# Side-chain swaps in an antibody Fv designed against FliS

The target is the flagellar secretion chaperone FliS from an unclassified member of candidate division Zixibacteria.

Target sequence: MMNNNVKKYEAVDTLGRTSVELVVKVYDGAIASLKQAAGAYQKGQTKEGYDSIEKAKKFVVHLYTTLDEDKGQDIARRLSQLYAYVIEKLNIVQATKDLSLIDDSITVLSNVREGWDQLAGQIKHTTAKTENEPHQEKPVRGVSFSI

Starting Fv, with its heavy chain (HC) and light chain (LC) each numbered sequentially: VH: EVQLVQSGAEVKKPGASVKVSCKASGYTFSFYNMYWVRQAPGQGLEWIGEIFPLLLNTNFNEKFKSRATLTVDTSTSTAYLELSSLRSEDTAVYYCARRFPSHYWGQGTLVTVSS VL: DIQMTQSPSSLSASVGDRVTITCKASQNVVFSLAWFQQKPGKAPKGLIRSGSTLESGVPSRFSGSGSGTDFTLTISSLQPEDFATYYCQQGINKPKTFGQGTKVEIK

In silico complex, binder last:
Amino acid sequence: MMNNNVKKYEAVDTLGRTSVELVVKVYDGAIASLKQAAGAYQKGQTKEGYDSIEKAKKFVVHLYTTLDEDKGQDIARRLSQLYAYVIEKLNIVQATKDLSLIDDSITVLSNVREGWDQLAGQIKHTTAKTENEPHQEKPVRGVSFSI
Amino acid sequence: EVQLVQSGAEVKKPGASVKVSCKASGYTFSFYNMYWVRQAPGQGLEWIGEIFPLLLNTNFNEKFKSRATLTVDTSTSTAYLELSSLRSEDTAVYYCARRFPSHYWGQGTLVTVSS
Amino acid sequence: DIQMTQSPSSLSASVGDRVTITCKASQNVVFSLAWFQQKPGKAPKGLIRSGSTLESGVPSRFSGSGSGTDFTLTISSLQPEDFATYYCQQGINKPKTFGQGTKVEIK
Repeated sequence: MMNNNVKKYEAVDTLGRTSVELVVKVYDGAIASLKQAAGAYQKGQTKEGYDSIEKAKKFVVHLYTTLDEDKGQDIARRLSQLYAYVIEKLNIVQATKDLSLIDDSITVLSNVREGWDQLAGQIKHTTAKTENEPHQEKPVRGVSFSI
Repeated sequence: EVQLVQSGAEVKKPGASVKVSCKASGYTFSFYNMYWVRQAPGQGLEWIGEIFPLLLNTNFNEKFKSRATLTVDTSTSTAYLELSSLRSEDTAVYYCARRFPSHYWGQGTLVTVSS
Repeated sequence: DIQMTQSPSSLSASVGDRVTITCKASQNVVFSLAWFQQKPGKAPKGLIRSGSTLESGVPSRFSGSGSGTDFTLTISSLQPEDFATYYCQQGINKPKTFGQGTKVEIK
């Protein structure tokens, strides 16, 4: 069973130089656009629904293109597959208006978003704890976030 | 195709811990949350919590948060629920479940807590 | 927590009857509502997701409707194999709560 700290290092590496806080905002943009699309399609506003899905796809493409697959290894590869999967489902929404695929996309993106948000909280907690303990090592940033 | 296979029934004494496993197959394990739900005899379904295997983030029903631990082993596509400080009211069938494209449930694991 | 209230808690019906079960959420869940069927001694089985989307392999006599706070599961022509307990679940907020269940008994 893999050490959870090793997995956290791998996860942070997928972001490259992008902060966790910025990535979370991009997820929020995608999710908000999907919620708007669902509302529009429920009202029969097909054009607005289509455009809102396009906006959501732009956020997901941004997440995809900013992955650091060289440093992120297996987790970055899994995220790229997940983003490609979401884009595929959103394309189907635009063709079929299948609201369940919007709900599923929101769910999947929310799970990842929550993962980043929890990781950001853990990084802050670890950093504060290290600053309060006897000093004997390298900057917390380099050790705690090499993932 | 999609299967969630859980570990066998357990009998425990109050104060002990139990660890239930859920081995997943037929889908990409890391893409989806694994849910844990329990059902006491003659009762309804109660959501315990969830884990996202890719980033290991968890969410818990507050009722269980102090006693429940959710982990995964991605190399074996297996999720685990550990429940500590068991009480007789923890006697239930424990299910793992996965969402999308269809809901899939494990077969359930009966945990009996008795003195 | 979002409380999910099902009605009725139990019912008896004959083969061929139309059966309607309602689920009311204490807060807006938009359309993030699932329905499950559970037979005695078995794990739950997904019927409906996202309020109205039929799960794969589920007979077309099952349908879901509603949005926001009020949802309905309908069985258009009850069959002997539909004897079970039915649960709704919201998926919008944690904890992802279930309704208390509706037991359907066939006369």

All structures and outcomes below come from computational prediction of the interface, and none has been confirmed by experiment.

## Round 1: HC Asn33 to Asp, HC Leu55 to Tyr, LC Ser32 to Arg

In the starting design, which serves as the baseline, HC Asn33 hydrogen-bonds to FliS Asn111, HC Leu55 rests on FliS Val112, Gly115 and Trp116, and LC Ser32 grazes FliS Asp103. Swapping them to Asp, Tyr and Arg leaves the prediction about level, so the baseline stands.

HC Tyr55 adds a hydrogen bond to FliS Trp116, while LC Arg32 forms a salt bridge with FliS Asp103 and a hydrogen bond to Thr107. However, HC Asp33 and HC Asn57 no longer hydrogen-bond to FliS Asn111, so gains and losses may cancel.

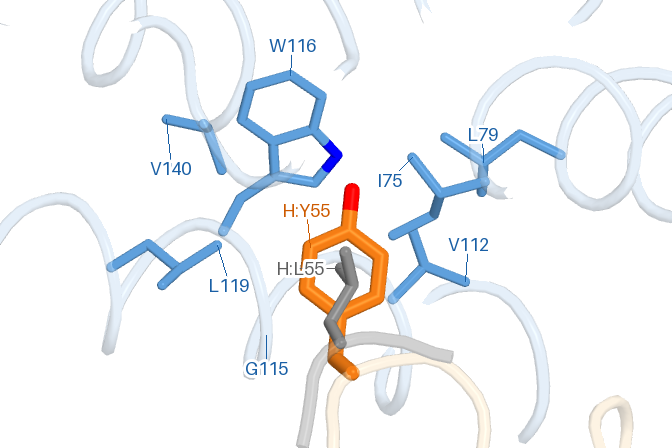
HC Leu55 to Tyr near FliS Leu79, Val112, Gly115 and Trp116, with the old side chain gray, the new one orange and target residues blue. Here and below, any dashes link polar atoms that lie close in one sampled model; the description keeps to bonds found in a majority of the models.

## Round 2: LC Thr53 to Ser

LC Thr53, in CDR-L2, lies against FliS Ser100. The swap to serine comes out ahead in the prediction and becomes the baseline.

Lacking threonine's methyl group, serine only brushes FliS Asp98 and Ser100. A smaller residue may sit more easily at this polar edge, but the contacts offer no clear explanation.

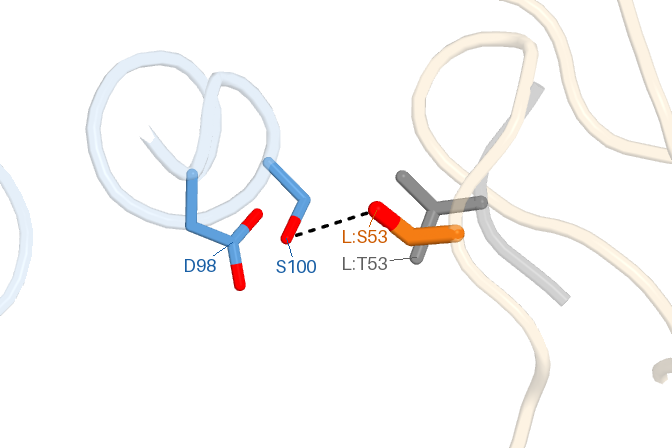
LC Thr53 to Ser beside FliS Asp98 and Ser100.

## Round 3: HC Asn57 to Lys

Lysine replaces HC Asn57, a CDR-H2 residue that hydrogen-bonds to FliS Glu114 and the Asn111 backbone while touching Gly115 and Gln118. The calculation strongly disfavors this swap, and it is dropped.

Lysine lies along FliS Glu114 and Gln118 without forming a salt bridge. The asparagine's hydrogen bonds vanish, as do those from HC Thr58 to FliS Gln118 and from HC Asn59 to FliS Glu114. The short amide probably positions this whole stretch of the loop.

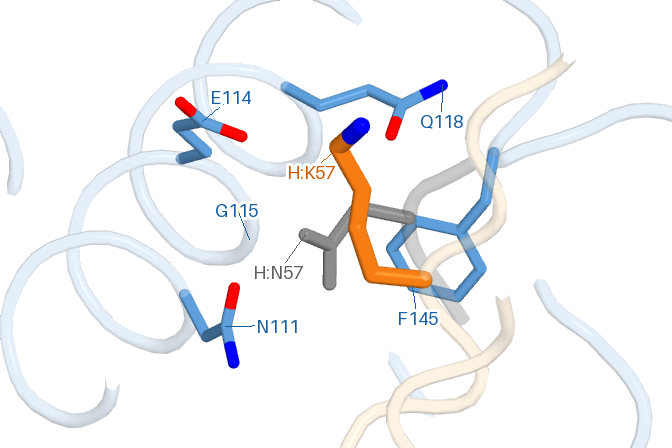
HC Asn57 to Lys among FliS Asn111, Glu114, Gly115 and Gln118.

## Round 4: HC Asn33 to Thr, HC Leu54 to Tyr, HC Leu56 to Tyr

Threonine replaces HC Asn33, a hydrogen-bond partner of FliS Asn111. Tyrosines replace HC Leu54, which nestles against FliS Ile75, Arg78 and Leu79, and HC Leu56, which skims FliS Asn4 and Lys7. The result is far inferior by the score, and the baseline is unchanged.

The Fv shifts on the target. HC Thr33 keeps the hydrogen bond, but HC Tyr54 leaves FliS Ile75 and Leu79 and hydrogen-bonds to Arg78 and Gln81, while HC Tyr56 makes little contact. Losing the leucine's nonpolar fit is a plausible cause, although no swap is isolated.

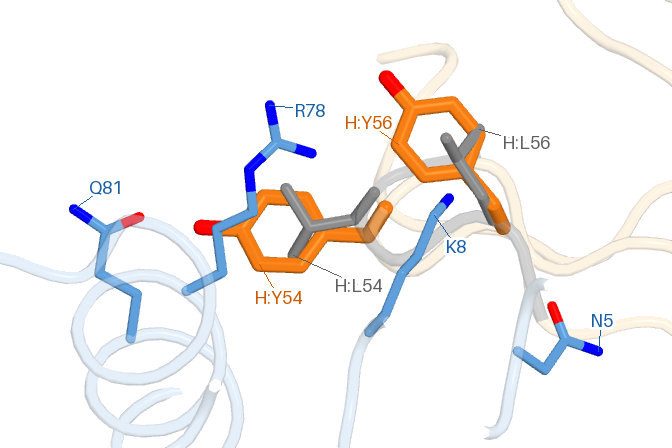
HC Leu54 to Tyr and HC Leu56 to Tyr near FliS Asn5, Lys8, Arg78 and Gln81, with the old binder laid onto the new pose.

## Round 5: HC Asn59 to Tyr

HC Asn59, in CDR-H2, hydrogen-bonds to FliS Glu114. With tyrosine there, the design comes out behind in the prediction and is set aside.

The ring leans on FliS Glu114 and Gln118, and the hydrogen bond moves to the glutamate's backbone. A compact amide engaging the charged side chain seems to be worth more than the added packing.

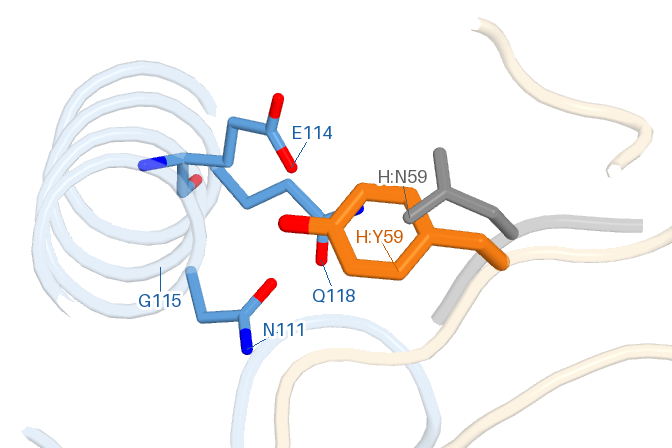
HC Asn59 to Tyr with FliS Asn111, Glu114, Gly115 and Gln118.

## Round 6: HC Phe31 to Tyr

This swap adds a hydroxyl to HC Phe31 in CDR-H1, whose ring contacts FliS Arg78, Gln81 and Leu82. The calculation has no real preference, and phenylalanine stays.

Tyrosine still lies against FliS Arg78 and Leu82 and now hydrogen-bonds to Gln81. That bond may merely repay the cost of drawing the hydroxyl away from water.

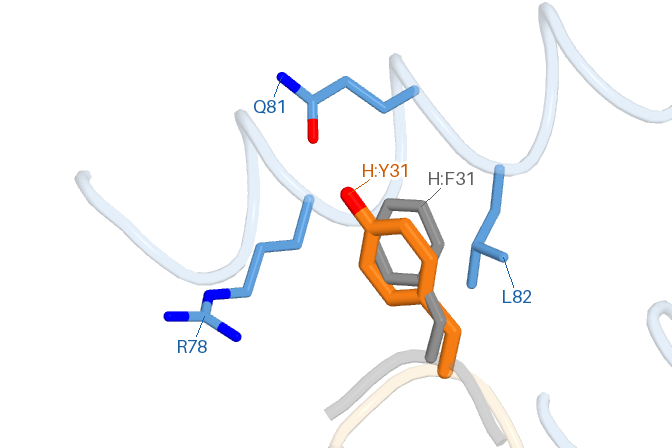
HC Phe31 to Tyr next to FliS Arg78, Gln81 and Leu82.

## Round 7: HC Asn57 to Tyr

Tyrosine takes the place of HC Asn57, the hydrogen-bond partner of FliS Glu114 and the Asn111 backbone. The variant falls far behind in the prediction and is discarded.

The Fv cannot be placed reliably, so no new contacts can be described. Presumably a large ring does not fit where asparagine approaches the target helix at Gly115.

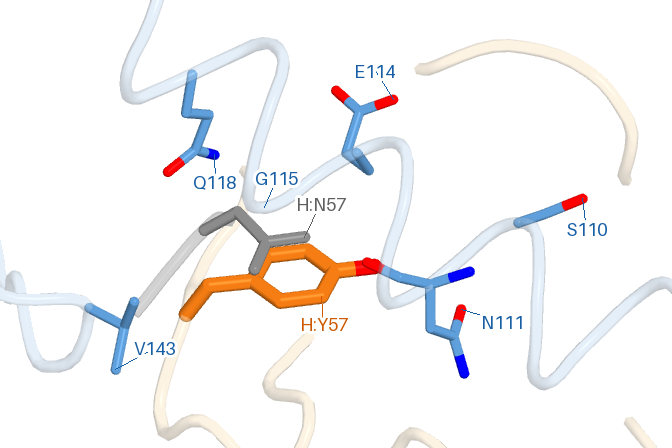
HC Asn57 to Tyr with FliS Ser110, Asn111, Glu114, Gly115 and Gln118.

## Round 8: HC Phe100 to Leu

HC Phe100, in CDR-H3, spans FliS Tyr85, Asp104, Thr107 and Val108. Leucine in its place is favored by the calculation and joins LC Ser53 in the baseline.

The leucine touches only FliS Asp104 and Thr107. Since the prediction improves as contact shrinks, the aromatic ring may have been too bulky for this helical surface.

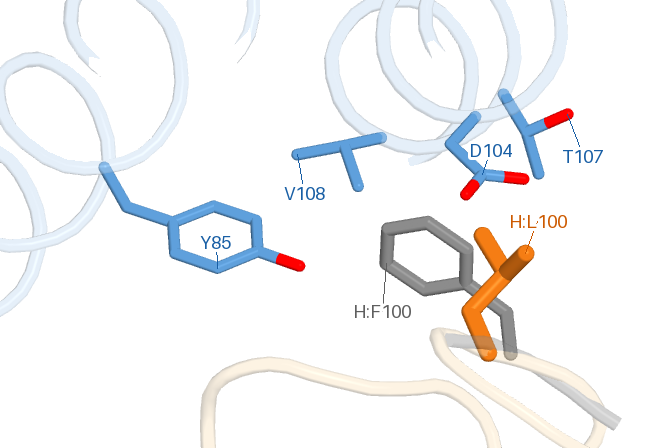
HC Phe100 to Leu facing FliS Tyr85, Asp104, Thr107 and Val108.

## Round 9: HC Ser30 to Thr, HC Thr58 to Ala, HC Leu100 to Pro

HC Ser30 just reaches FliS Arg78, the backbone of HC Thr58 hydrogen-bonds to FliS Gln118, and HC Leu100 meets FliS Asp104 and Thr107. Changing them to Thr, Ala and Pro gives a design inferior by the score, which is not kept.

HC Thr30 and HC Ala58 preserve the earlier contacts, and HC Pro100 adds FliS Val108. HC Asn59 gains a hydrogen bond to FliS Gln118, but HC Asn57 loses its bond to the FliS Asn111 backbone. A disturbed CDR-H2 could explain the decline, though no single swap can be blamed.

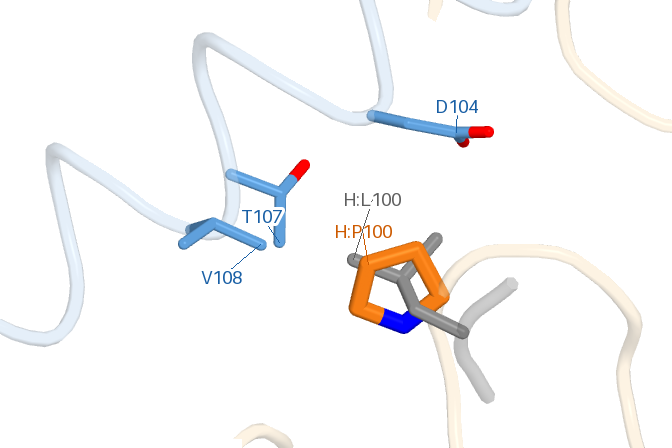
HC Leu100 to Pro beside FliS Asp104, Thr107 and Val108.

## Round 10: HC Phe31 to His

Histidine replaces HC Phe31, which in this baseline rests on FliS Gln81 and Leu82. The two designs are about equal by the score, so the baseline holds.

Histidine retains both contacts and adds a hydrogen bond to the FliS Arg78 backbone. As with tyrosine, the site appears to accept a different ring while gaining little from an extra polar bond.

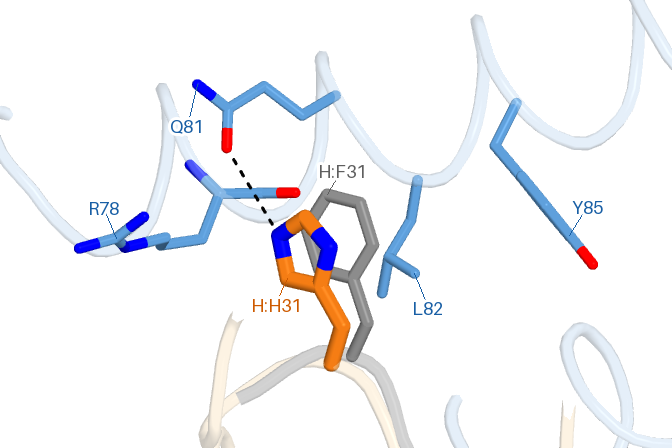
HC Phe31 to His near FliS Arg78, Gln81, Leu82 and Tyr85.

## Round 11: HC Asn57 to Lys

The lysine swap recurs, now alongside HC Leu100, with HC Asn57 still bonded to FliS Glu114 and the Asn111 backbone beforehand. It is disfavored by the calculation, and asparagine remains.

Lysine contacts only FliS Glu114. HC Leu55 parts from FliS Gly115, and HC Thr58 again loses its bond to FliS Gln118, supporting the inference that asparagine holds its neighbors in place.

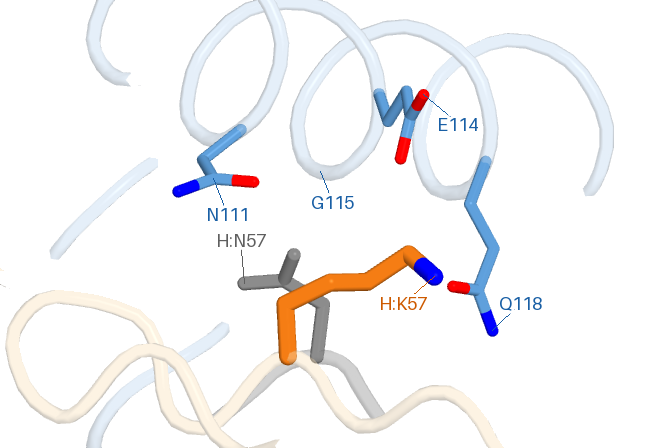
HC Asn57 to Lys opposite FliS Asn111, Glu114, Gly115 and Gln118.

## Round 12: LC Ser53 to Lys

LC Ser53 makes only glancing contact with FliS Asp98 and Ser100. A swap to lysine comes out roughly even in the prediction and is not carried forward.

Lysine forms a salt bridge with FliS Asp98 and lies against Ser100. At the rim of an interface, competition from water and the cost of ordering a flexible side chain may offset such a pairing.

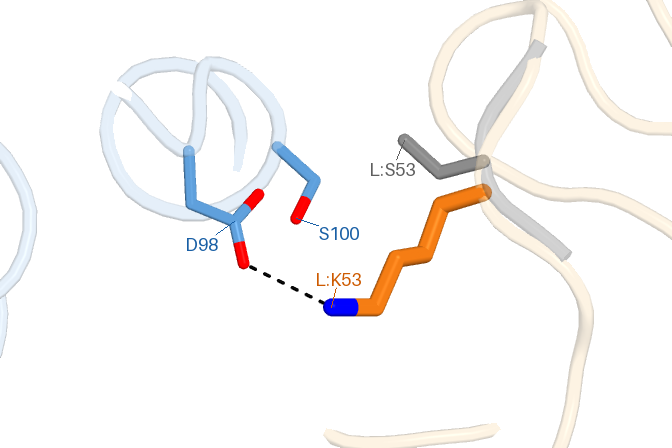
LC Ser53 to Lys alongside FliS Asp98 and Ser100.

## Round 13: HC Phe31 to His, HC Leu100 to Pro, LC Ser32 to Arg

HC Phe31 sits on FliS Gln81 and Leu82, HC Leu100 touches FliS Asp104 and Thr107, and LC Ser32 scarcely reaches FliS Asp103. With His, Pro and Arg in these positions, the design is superior by the score and becomes the baseline.

HC His31 hydrogen-bonds to the FliS Arg78 backbone, and HC Pro100 adds contact with FliS Val108. LC Arg32 pairs its positive charge with FliS Asp103 and hydrogen-bonds to Thr107. Histidine alone was neutral, and the other swaps previously came with partners that may have masked a benefit, so the credit belongs to the combination.

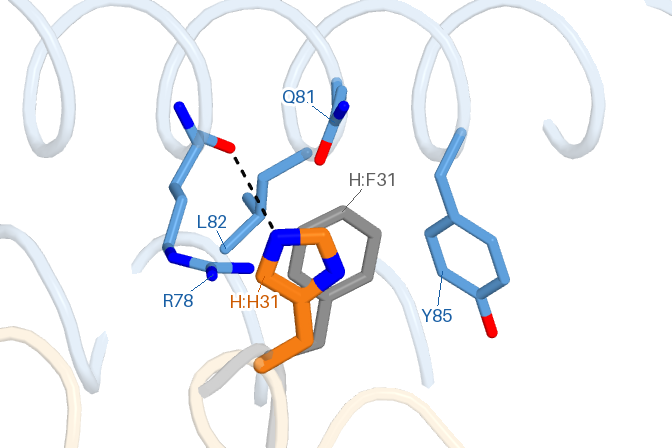
HC Phe31 to His with FliS Arg78, Gln81, Leu82 and Tyr85.

## Round 14: HC Tyr32 to Phe, HC Phe52 to Gly

Phenylalanine replaces HC Tyr32, which only brushes FliS Tyr85, and glycine replaces HC Phe52, which covers FliS Asn111 and Val112. The pair comes out ahead in the prediction and is kept.

HC Phe32 settles against FliS Tyr85 and Val108, whereas HC Gly52 makes no lasting contact. Hydrogen bonds appear from HC Asn57 to FliS Glu114 and from LC Lys94 to FliS Asn111, although HC His31 loses its backbone partner and HC Leu55 leaves FliS Val112. Shedding the hydroxyl may suit the nonpolar patch, and removing the other ring may make room for polar neighbors, but these effects cannot be separated.

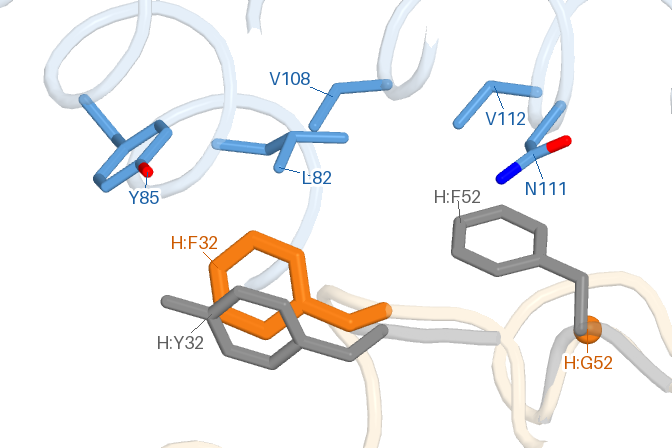
HC Tyr32 to Phe and HC Phe52 to Gly near FliS Leu82, Tyr85, Val108, Asn111 and Val112.

## The resulting design and what FliS favors

The best design overall carries HC His31, Phe32, Gly52 and Pro100 with LC Arg32 and Ser53. It comes out far ahead of the start in the prediction, and its interface is modelled with confidence.

Final sequence: VH: EVQLVQSGAEVKKPGASVKVSCKASGYTFSHFNMYWVRQAPGQGLEWIGEIGPLLLNTNFNEKFKSRATLTVDTSTSTAYLELSSLRSEDTAVYYCARRPPSHYWGQGTLVTVSS VL: DIQMTQSPSSLSASVGDRVTITCKASQNVVFRLAWFQQKPGKAPKGLIRSGSSLESGVPSRFSGSGSGTDFTLTISSLQPEDFATYYCQQGINKPKTFGQGTKVEIK

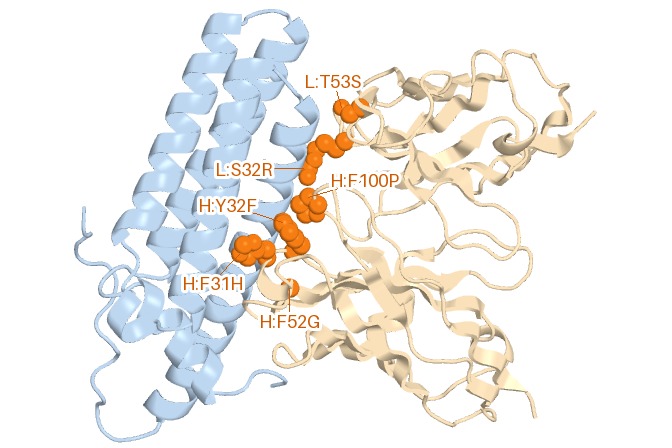
The whole final complex, with FliS pale blue, the binder pale orange and side chains that differ from the start as orange spheres.

The predictions favor short amides facing FliS Asn111 and Glu114, above all HC Asn57, supported by HC Asn59 and HC Asn33. Nonpolar contact comes from HC Leu54 on FliS Ile75 and Leu79, HC Leu55 on FliS Gly115 and Trp116, and HC Phe32 on FliS Tyr85 and Val108. Positive side chains meet the target's acidic residues: HC Arg99, LC Arg32 and LC Arg49 at the FliS Asp103 and Asp104 patch, and LC Lys94 at FliS Glu114.

Less bulk is favored at HC position 100 and, together with HC Phe32, at HC position 52. HC position 31 accepts each ring tried, while LC position 53 does about as well with serine as with lysine. The predictions argue against lysine or tyrosine at HC position 57, tyrosine at HC position 59, and the combination of HC Thr33 with tyrosines at HC positions 54 and 56. On this surface, they tend to reward an intact CDR-H2 hydrogen-bond network more than added contact.